# Reading a nanobody interface on a response regulator

The target is a response regulator from Aggregatilinea, possibly one domain of it, numbered from 1 along the chain shown: MLKVERMATILIIEDELVLQRTLRRLLELEGHIVIAADNGIHGVKAAQEHKPDLIFCDIRMPALDGYGTLARLQQSQATASIPFVFMTAKASRTDIEQGLSLGIDNYLTKPFEASELLTIVNDKLYPG

The binder is a nanobody, numbered the same way, and this starting sequence is the first baseline: QVKLEESGGGLVQAGGSLRLSCAASGSINRGYAIGWFRQAPGKEREFVADISLGNGSTYYADSVKGRFTIYRDNYKNTVYLQMNSLKPEDTAVYYCNAANLLTLEDYWGQGTQVTVSS

Co-folded model of the target and the binder:
Amino acid sequence: MLKVERMATILIIEDELVLQRTLRRLLELEGHIVIAADNGIHGVKAAQEHKPDLIFCDIRMPALDGYGTLARLQQSQATASIPFVFMTAKASRTDIEQGLSLGIDNYLTKPFEASELLTIVNDKLYPG
Amino acid sequence: QVKLEESGGGLVQAGGSLRLSCAASGSINRGYAIGWFRQAPGKEREFVADISLGNGSTYYADSVKGRFTIYRDNYKNTVYLQMNSLKPEDTAVYYCNAANLLTLEDYWGQGTQVTVSS
Repeated sequence: MLKVERMATILIIEDELVLQRTLRRLLELEGHIVIAADNGIHGVKAAQEHKPDLIFCDIRMPALDGYGTLARLQQSQATASIPFVFMTAKASRTDIEQGLSLGIDNYLTKPFEASELLTIVNDKLYPG
Repeated sequence: QVKLEESGGGLVQAGGSLRLSCAASGSINRGYAIGWFRQAPGKEREFVADISLGNGSTYYADSVKGRFTIYRDNYKNTVYLQMNSLKPEDTAVYYCNAANLLTLEDYWGQGTQVTVSS
């Protein structure tokens, strides 16, 4: 299967609206369906409803942060196996250690460019 | 860098229309999306609409779909927001934003006030 011909559903959980809009546009230009959520609570609901193929989630968000979001998704078999990538302005030692303890080994550090995001998308959608 | 100059705001009665303009200059190119966000007093800024300078595709927030139209001037990196059937809840400062889809950097205008009276 060629990458260009495969449509995936990607969930973006990001409370900063400019970045959220920009990522939606970028991923839609690459042929993907994008679901956006502006906080972790809405993100969990969107993941349960749409069962996306890949989730990008900001770590720092009010109320339910990225780790809380991931923890809730891991409580349900329906969403626990969805590939999950953190986005962060700065990955503290604590953030990295917490992500590793939850099995997350991919972080996308802000600021990043489109090519870095798209590399992760390709790696998660086409792991061979 | 990119500079954005908004104009066209003002006071209008409910049901009326306004057209906002955002003139972009500097290192703007077809890799950008230009659009509008708005912020009412005491509320968080929210997305309104944008347009890709590359392929002309448009995107609208649900609250404005069918009432607002975003379009560009093909010759002058200027983006317009035609706002029809205005409601008091459209009252806000409207900010133009330009985002580079490759580098993810963005730029803001200074904002223009739109006031819709009942």

Every structure and every outcome below is a model's prediction; none comes from an experiment.

## CDR2 and CDR3 over the target's arginines

Is this binder improved by N97->T/A99->L? Both positions sit in CDR3. In the baseline, N97 packs against the target's V18 and hydrogen-bonds to its R21, while A99 rests on T22.

It appears not; predicted binding worsens by a large margin. The model no longer places the complex with confidence, so there are no new contacts to read. One possible reason is that threonine, shorter than asparagine and without its amide, cannot replace the bond to R21, but A99->L changes at the same time and may share the blame. The baseline stays as it was.

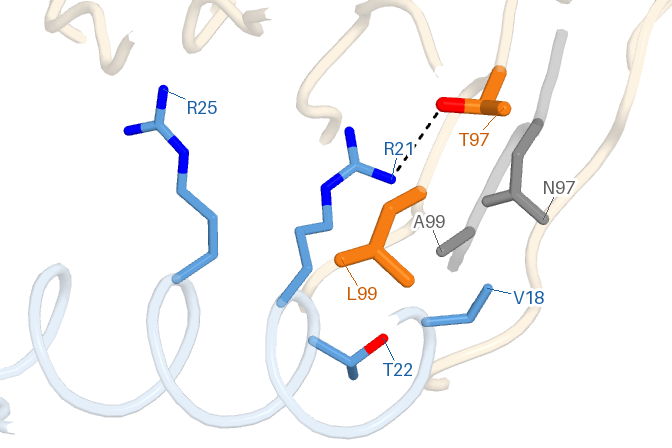
Close-up of N97->T/A99->L with the target's V18, R21, T22 and R25; the old side chains are gray, the new ones orange and the target's residues blue. Throughout, dashed lines are the polar contacts of just the one model drawn; the text goes by what most predictions agree on, which may be fewer bonds.

Classify the effect of D50->N/N100->F on predicted interface affinity: enhancing, neutral, or detrimental? D50, in CDR2, forms salt bridges with the target's R21 and R25, packs on R21, and hydrogen-bonds to R25 through its backbone. N100, in CDR3, only grazes T22.

Detrimental, and heavily so, by the model's estimate. The predicted pose is too uncertain to give contacts. Asparagine is close to aspartate in size but carries no charge, so losing the salt bridges is a likely cause, though N100->F is not tested separately. Neither substitution is kept.

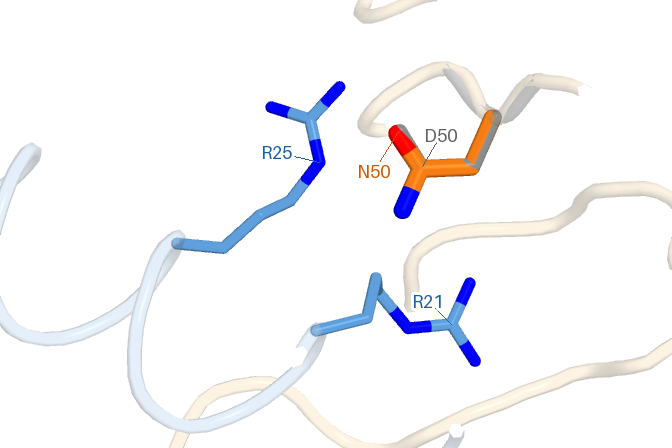
Close-up of D50->N, laid onto the earlier design's pose, with the target's R21 and R25.

Is predicted binding gained or reduced with N55->R/Y59->R? Both residues are in CDR2. N55 has only a marginal contact with the target's L29, whereas Y59 packs on R24 and hydrogen-bonds to it.

Reduced, by a wide margin. Once more the model cannot settle on a pose. The pair adds two positive charges near a surface that already holds R24 and R25, so repulsion is a reasonable inference. The baseline is unchanged.

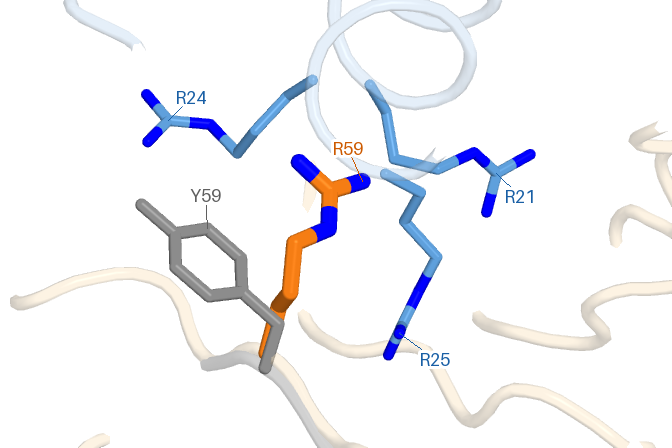
Close-up of Y59->R, laid onto the earlier design's pose, with the target's R21, R24 and R25.

Is the N97->W/T103->H variant a stronger binder? N97 again starts with its packing on V18 and its hydrogen bond to R21. T103, further along CDR3, lies at the edge of the target's F112 and E113.

No, it is predicted to be a much weaker binder. Here the pose is readable: W97 packs on V18 and R21, and H103 packs on E113 and hydrogen-bonds to it. Nearby, Y59 gains packing on R21 and L104 gains L23 and A114, while D50 no longer packs on R21. W97 adds bulk but loses asparagine's hydrogen bond to R21, which may matter more than the added contacts. The baseline stands.

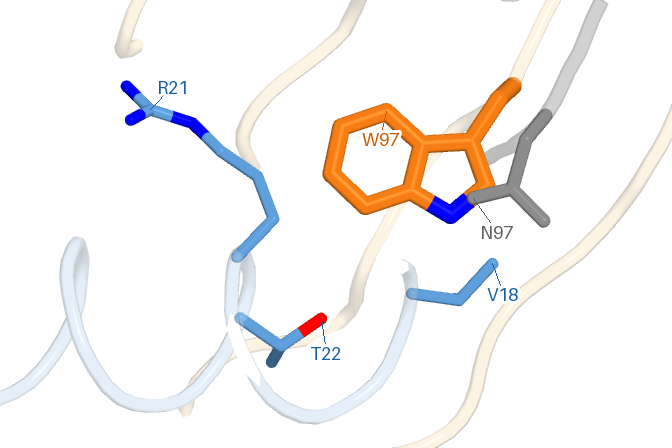
Close-up of N97->W with the target's V18, R21 and T22.

Is this binder improved by D50->S/N100->D? D50 still holds its salt bridges to R21 and R25, and N100 still makes only slight contact with T22.

It appears not; predicted binding falls sharply, again without a trustworthy pose. Serine is small and uncharged, so it cannot form D50's salt bridges. The new aspartate at 100 evidently does not make up for that, though its own effect is unknown. Both substitutions are dropped.

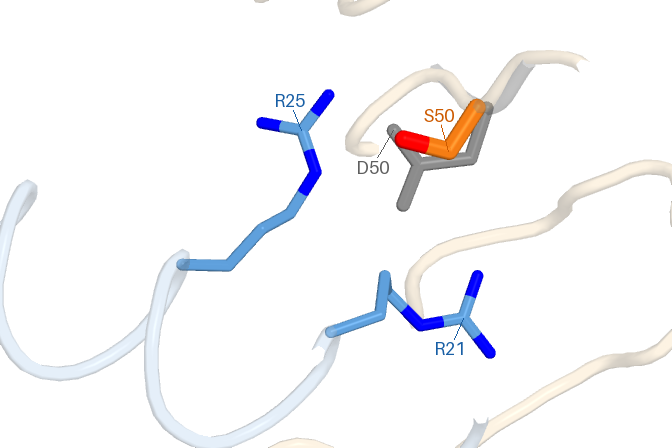
Close-up of D50->S, laid onto the earlier design's pose, with the target's R21 and R25.

## The CDR3 tip and the CDR2 loop

Classify the effect of G54->I/L104->F on predicted interface affinity: enhancing, neutral, or detrimental? G54, in CDR2, has no steady contact with the target. L104, in CDR3, packs on F112 and E113.

Enhancing, according to the model. F104 now packs on L19, T22, L23, L26, F112 and A114, a mostly nonpolar set, and a large aromatic ring suits such surroundings. I54 just reaches L29, and S52 now packs on R25. F104 makes most of the new contacts, but the pair is never separated. Both substitutions are carried into the new baseline.

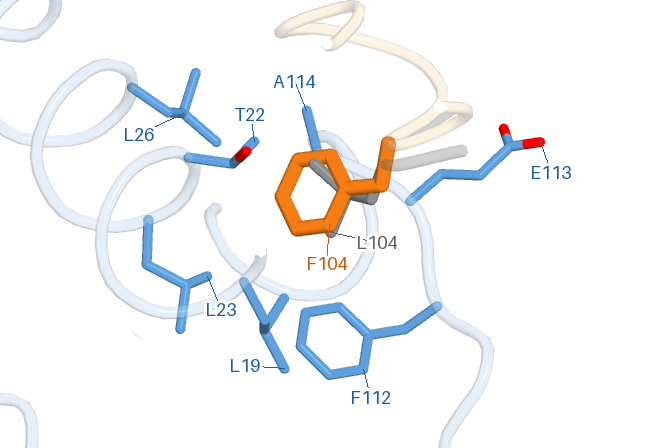
Close-up of L104->F with the target's L19, T22, L23, L26, F112, E113 and A114.

Is predicted binding gained or reduced with S52->N/N55->W? Both sit in CDR2, where S52 packs on R25 and N55 makes faint contact with L29.

Reduced, and by a lot. W55 does pack on L29, and F104 adds E113, but N52 touches R25 and L29 only lightly, and D50 loses its backbone hydrogen bond to R25. These shifts are modest, and they don't clearly explain so large a predicted drop. The baseline keeps S52 and N55.

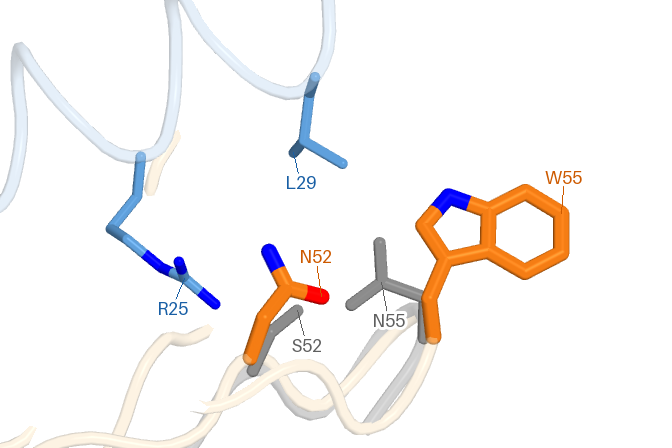
Close-up of S52->N/N55->W with the target's R25 and L29.

Is the S52->N/F104->Q variant a stronger binder? S52 packs on R25, and F104 fills the nonpolar patch from L19 to L26, together with F112 and A114.

No, it is predicted to be a far weaker binder. Q104 keeps packing only on L19 and F112, and its side chain hydrogen-bonds to the backbone of F112. N52 again has only light contact with R25 and L29, and D50's backbone bond to R25 is gone. A polar side chain probably serves this greasy patch poorly, although S52->N may contribute too. F104 remains in the baseline.

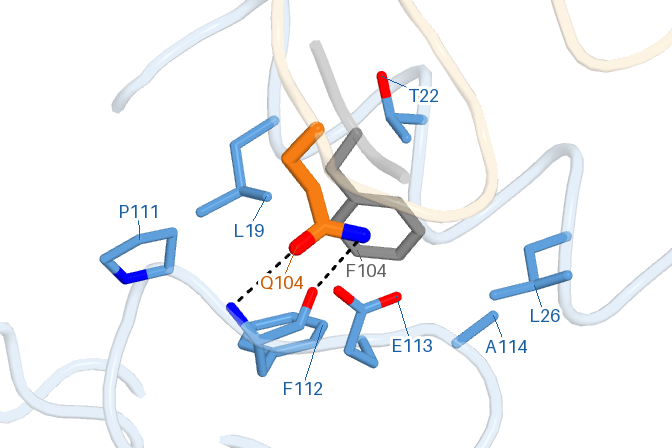
Close-up of F104->Q with the target's L19, T22, L26, P111, F112, E113 and A114.

## CDR1 and the centre of the arginine patch

Is this binder improved by G35->D/A99->E? G35, at the end of CDR1, brushes R21. A99, in CDR3, lightly touches V18, R21 and T22.

It appears not; predicted binding worsens greatly. Both new acids form salt bridges with R21, and E99 also packs on T22 and hydrogen-bonds to it. Yet D50 loses its own salt bridge with R21, and the framework residue F37 no longer packs on L17 or R21. The new acids may be competing with D50 for the same arginine. Neither enters the baseline.

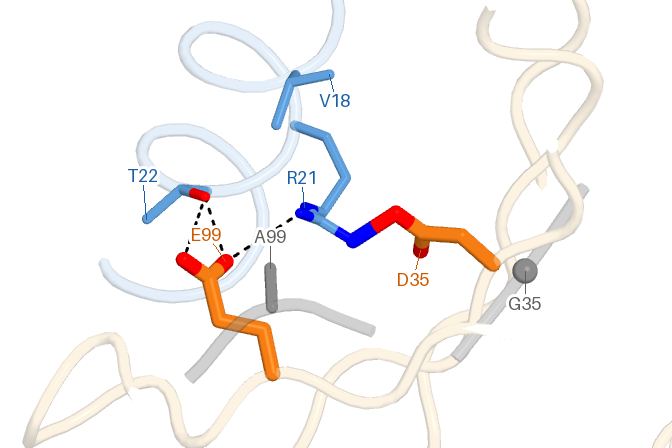
Close-up of G35->D/A99->E with the target's V18, R21 and T22.

Classify the effect of R30->S/A33->V on predicted interface affinity: enhancing, neutral, or detrimental? Both belong to CDR1. R30 has no steady contact with the target, and A33 makes only slight contact with R21 and R25.

Enhancing, in the model's view. V33 now packs on both arginines, while S30 still touches nothing steadily and S52 no longer packs on R25. Valine's extra bulk offers a plausible reason, but any effect of removing R30's charge cannot be separated from it. Both substitutions join the baseline.

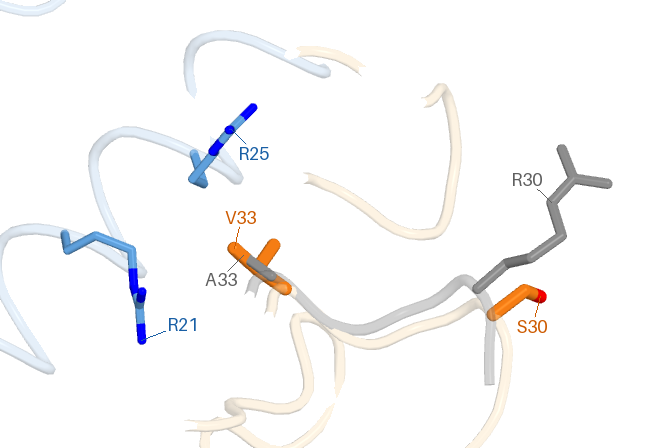
Close-up of R30->S/A33->V with the target's R21 and R25.

Is predicted binding gained or reduced with D50->R/S52->T? D50 bridges R21 and R25, with its backbone also bonded to R25. S52, its CDR2 neighbour, now lies only lightly against R25.

Reduced, severely, and the predicted pose is lost. Arginine puts a positive charge where a negative one faced two arginines, so repulsion is the likely reason, with the part played by T52 unknown. D50 and S52 stay.

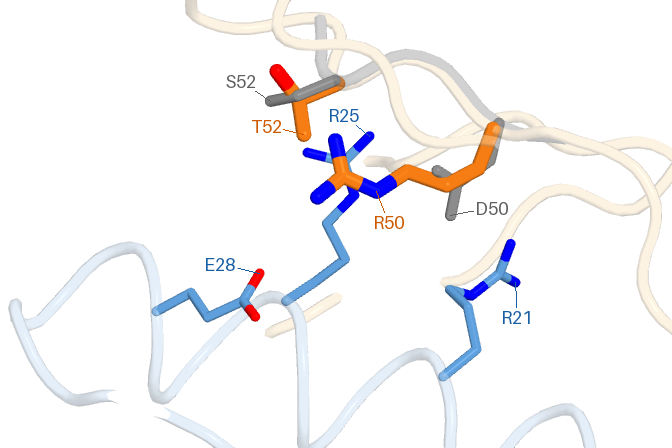
Close-up of D50->R/S52->T, laid onto the earlier design's pose, with the target's R21, R25 and E28.

## The outer edges of CDR3 and CDR2

Is the T103->K/D106->V variant a stronger binder? Both residues are in CDR3. T103 skirts F112 and E113, and D106 packs on V18.

No, it is predicted to be a weaker binder. K103 packs on E113 and forms a salt bridge with it, and V106 still packs on V18. On contacts alone this looks like a gain, so they don't explain the result. The baseline is untouched.

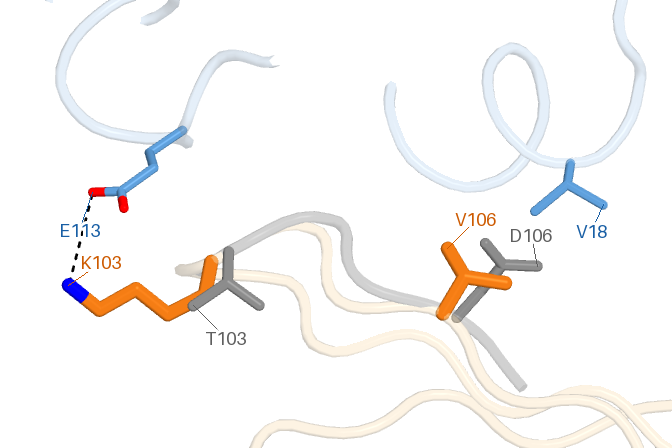
Close-up of T103->K/D106->V with the target's V18 and E113.

Is this binder improved by T58->K/Y59->H? In CDR2, T58 makes marginal contact with R25, and Y59 packs on R24.

It appears not; nothing much changes in the prediction. K58 touches R25 as lightly as before. H59 moves its packing to R25 and hydrogen-bonds to E28, so the new contacts may simply offset the lost one. With no predicted gain, the baseline keeps T58 and Y59.

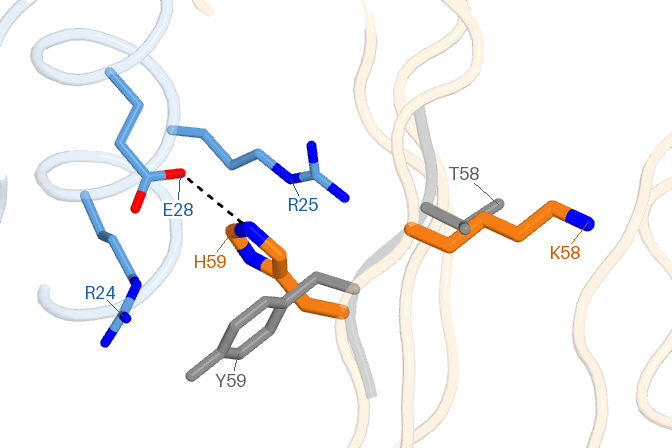
Close-up of T58->K/Y59->H with the target's R24, R25 and E28.

Classify the effect of S52->L/L102->D on predicted interface affinity: enhancing, neutral, or detrimental? S52 sits lightly on R25. L102, in CDR3, reaches the target through a hydrogen bond between its backbone and that of A114.

Enhancing, the model suggests. L52 packs on R25 and L29, and D102 keeps the backbone bond. D50 gains packing on R25, A99 on T22 and L101 on L26. V33 loses its packing on R25 and D50 its backbone bond to R25, so neither contact seems indispensable. Leucine's larger nonpolar surface is a likely help, but the pair is untested apart. Both substitutions enter the baseline.

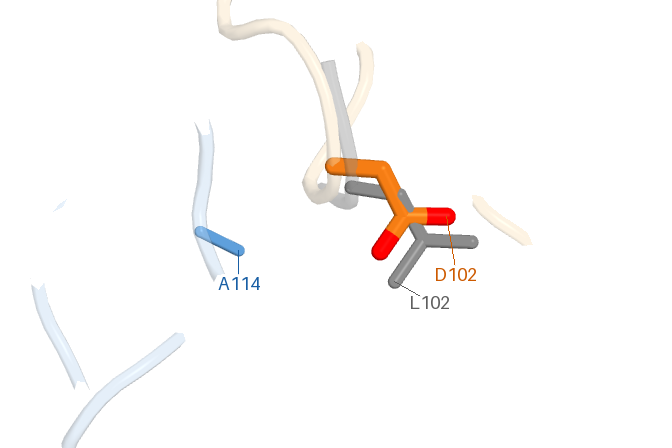
Close-up of L102->D with the target's A114.

Is predicted binding gained or reduced with Y59->Q/D102->S? Y59 now packs on both R24 and R25, and D102 holds A114 through its backbone.

Neither; it is predicted to be about unchanged. Q59 still packs on R25 but not R24, and S102 keeps the backbone bond, which doesn't depend on a particular side chain. D50's packing on R25 and I54's on L29 disappear, at no clear predicted cost. The baseline retains Y59 and D102.

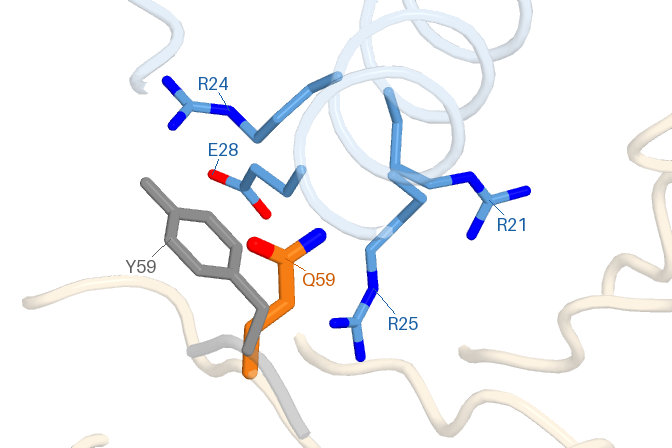
Close-up of Y59->Q with the target's R21, R24, R25 and E28.

Is the G35->D/L101->F variant a stronger binder? G35 now has no steady contact with the target, and L101, in CDR3, packs on R25 and L26.

No, it is predicted to be a weaker binder. F101 spreads over T22, R25, L26 and L29, and D35 brushes R21. Meanwhile V33 loses its packing on R21, Y59 its packing on R25, and N97 its hydrogen bond to R21. The larger ring may gain its contacts at its neighbours' expense, though D35 could also be responsible. Neither substitution is kept.

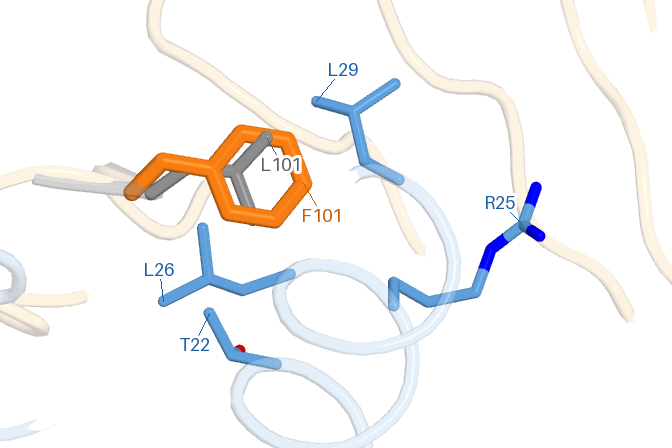
Close-up of L101->F with the target's T22, R25, L26 and L29.

The last baseline is therefore the best design overall. It carries S30, V33, L52, I54, D102 and F104, and is predicted to bind far better than the start: QVKLEESGGGLVQAGGSLRLSCAASGSINSGYVIGWFRQAPGKEREFVADILLINGSTYYADSVKGRFTIYRDNYKNTVYLQMNSLKPEDTAVYYCNAANLDTFEDYWGQGTQVTVSS

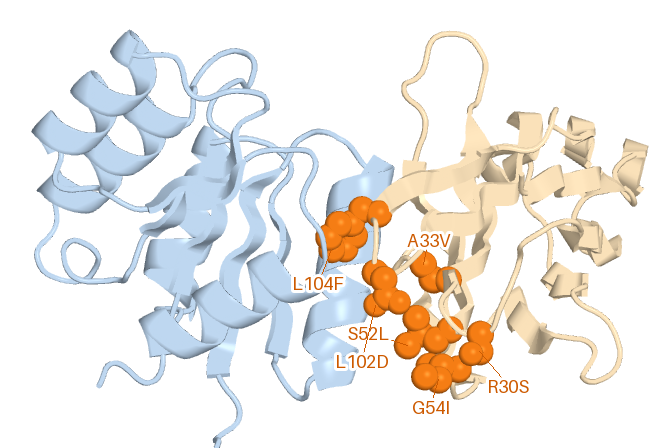
The whole final complex, with the target in pale blue, the binder in pale orange and the side chains that differ from the start as orange spheres.

## What this target wants from a binder

The predictions favor an acid at position 50, facing the target's R21 and R25. Asparagine, serine and arginine there all accompany large predicted losses, though always beside a second substitution. More acid is not automatically better: variants with D35, one of them also carrying E99, fare worse despite touching R21.

At 104, they favor a large aromatic side chain against L19, T22, L23, L26, F112 and A114; polar glutamine looks unsuitable. Nonpolar side chains also appear useful at 33, beside the arginines, and at 52, against R25 and L29. Asparagine at 52 appears in two much weaker variants, never alone.

N97, which packs on V18 and bonds to R21, seems worth keeping, since neither threonine nor tryptophan replaces it well in the variants tried. Position 59 tolerates histidine or glutamine, but a variant with arginine there does badly, so added positive charge near R24 and R25 is best avoided. Position 102 works through its backbone and accepts leucine, aspartate or serine.

Finally, a new contact is not a predicted gain in itself. W55, K103 and F101 all add contacts in variants that come out weaker, so the safer course is to check what the neighbouring residues lose.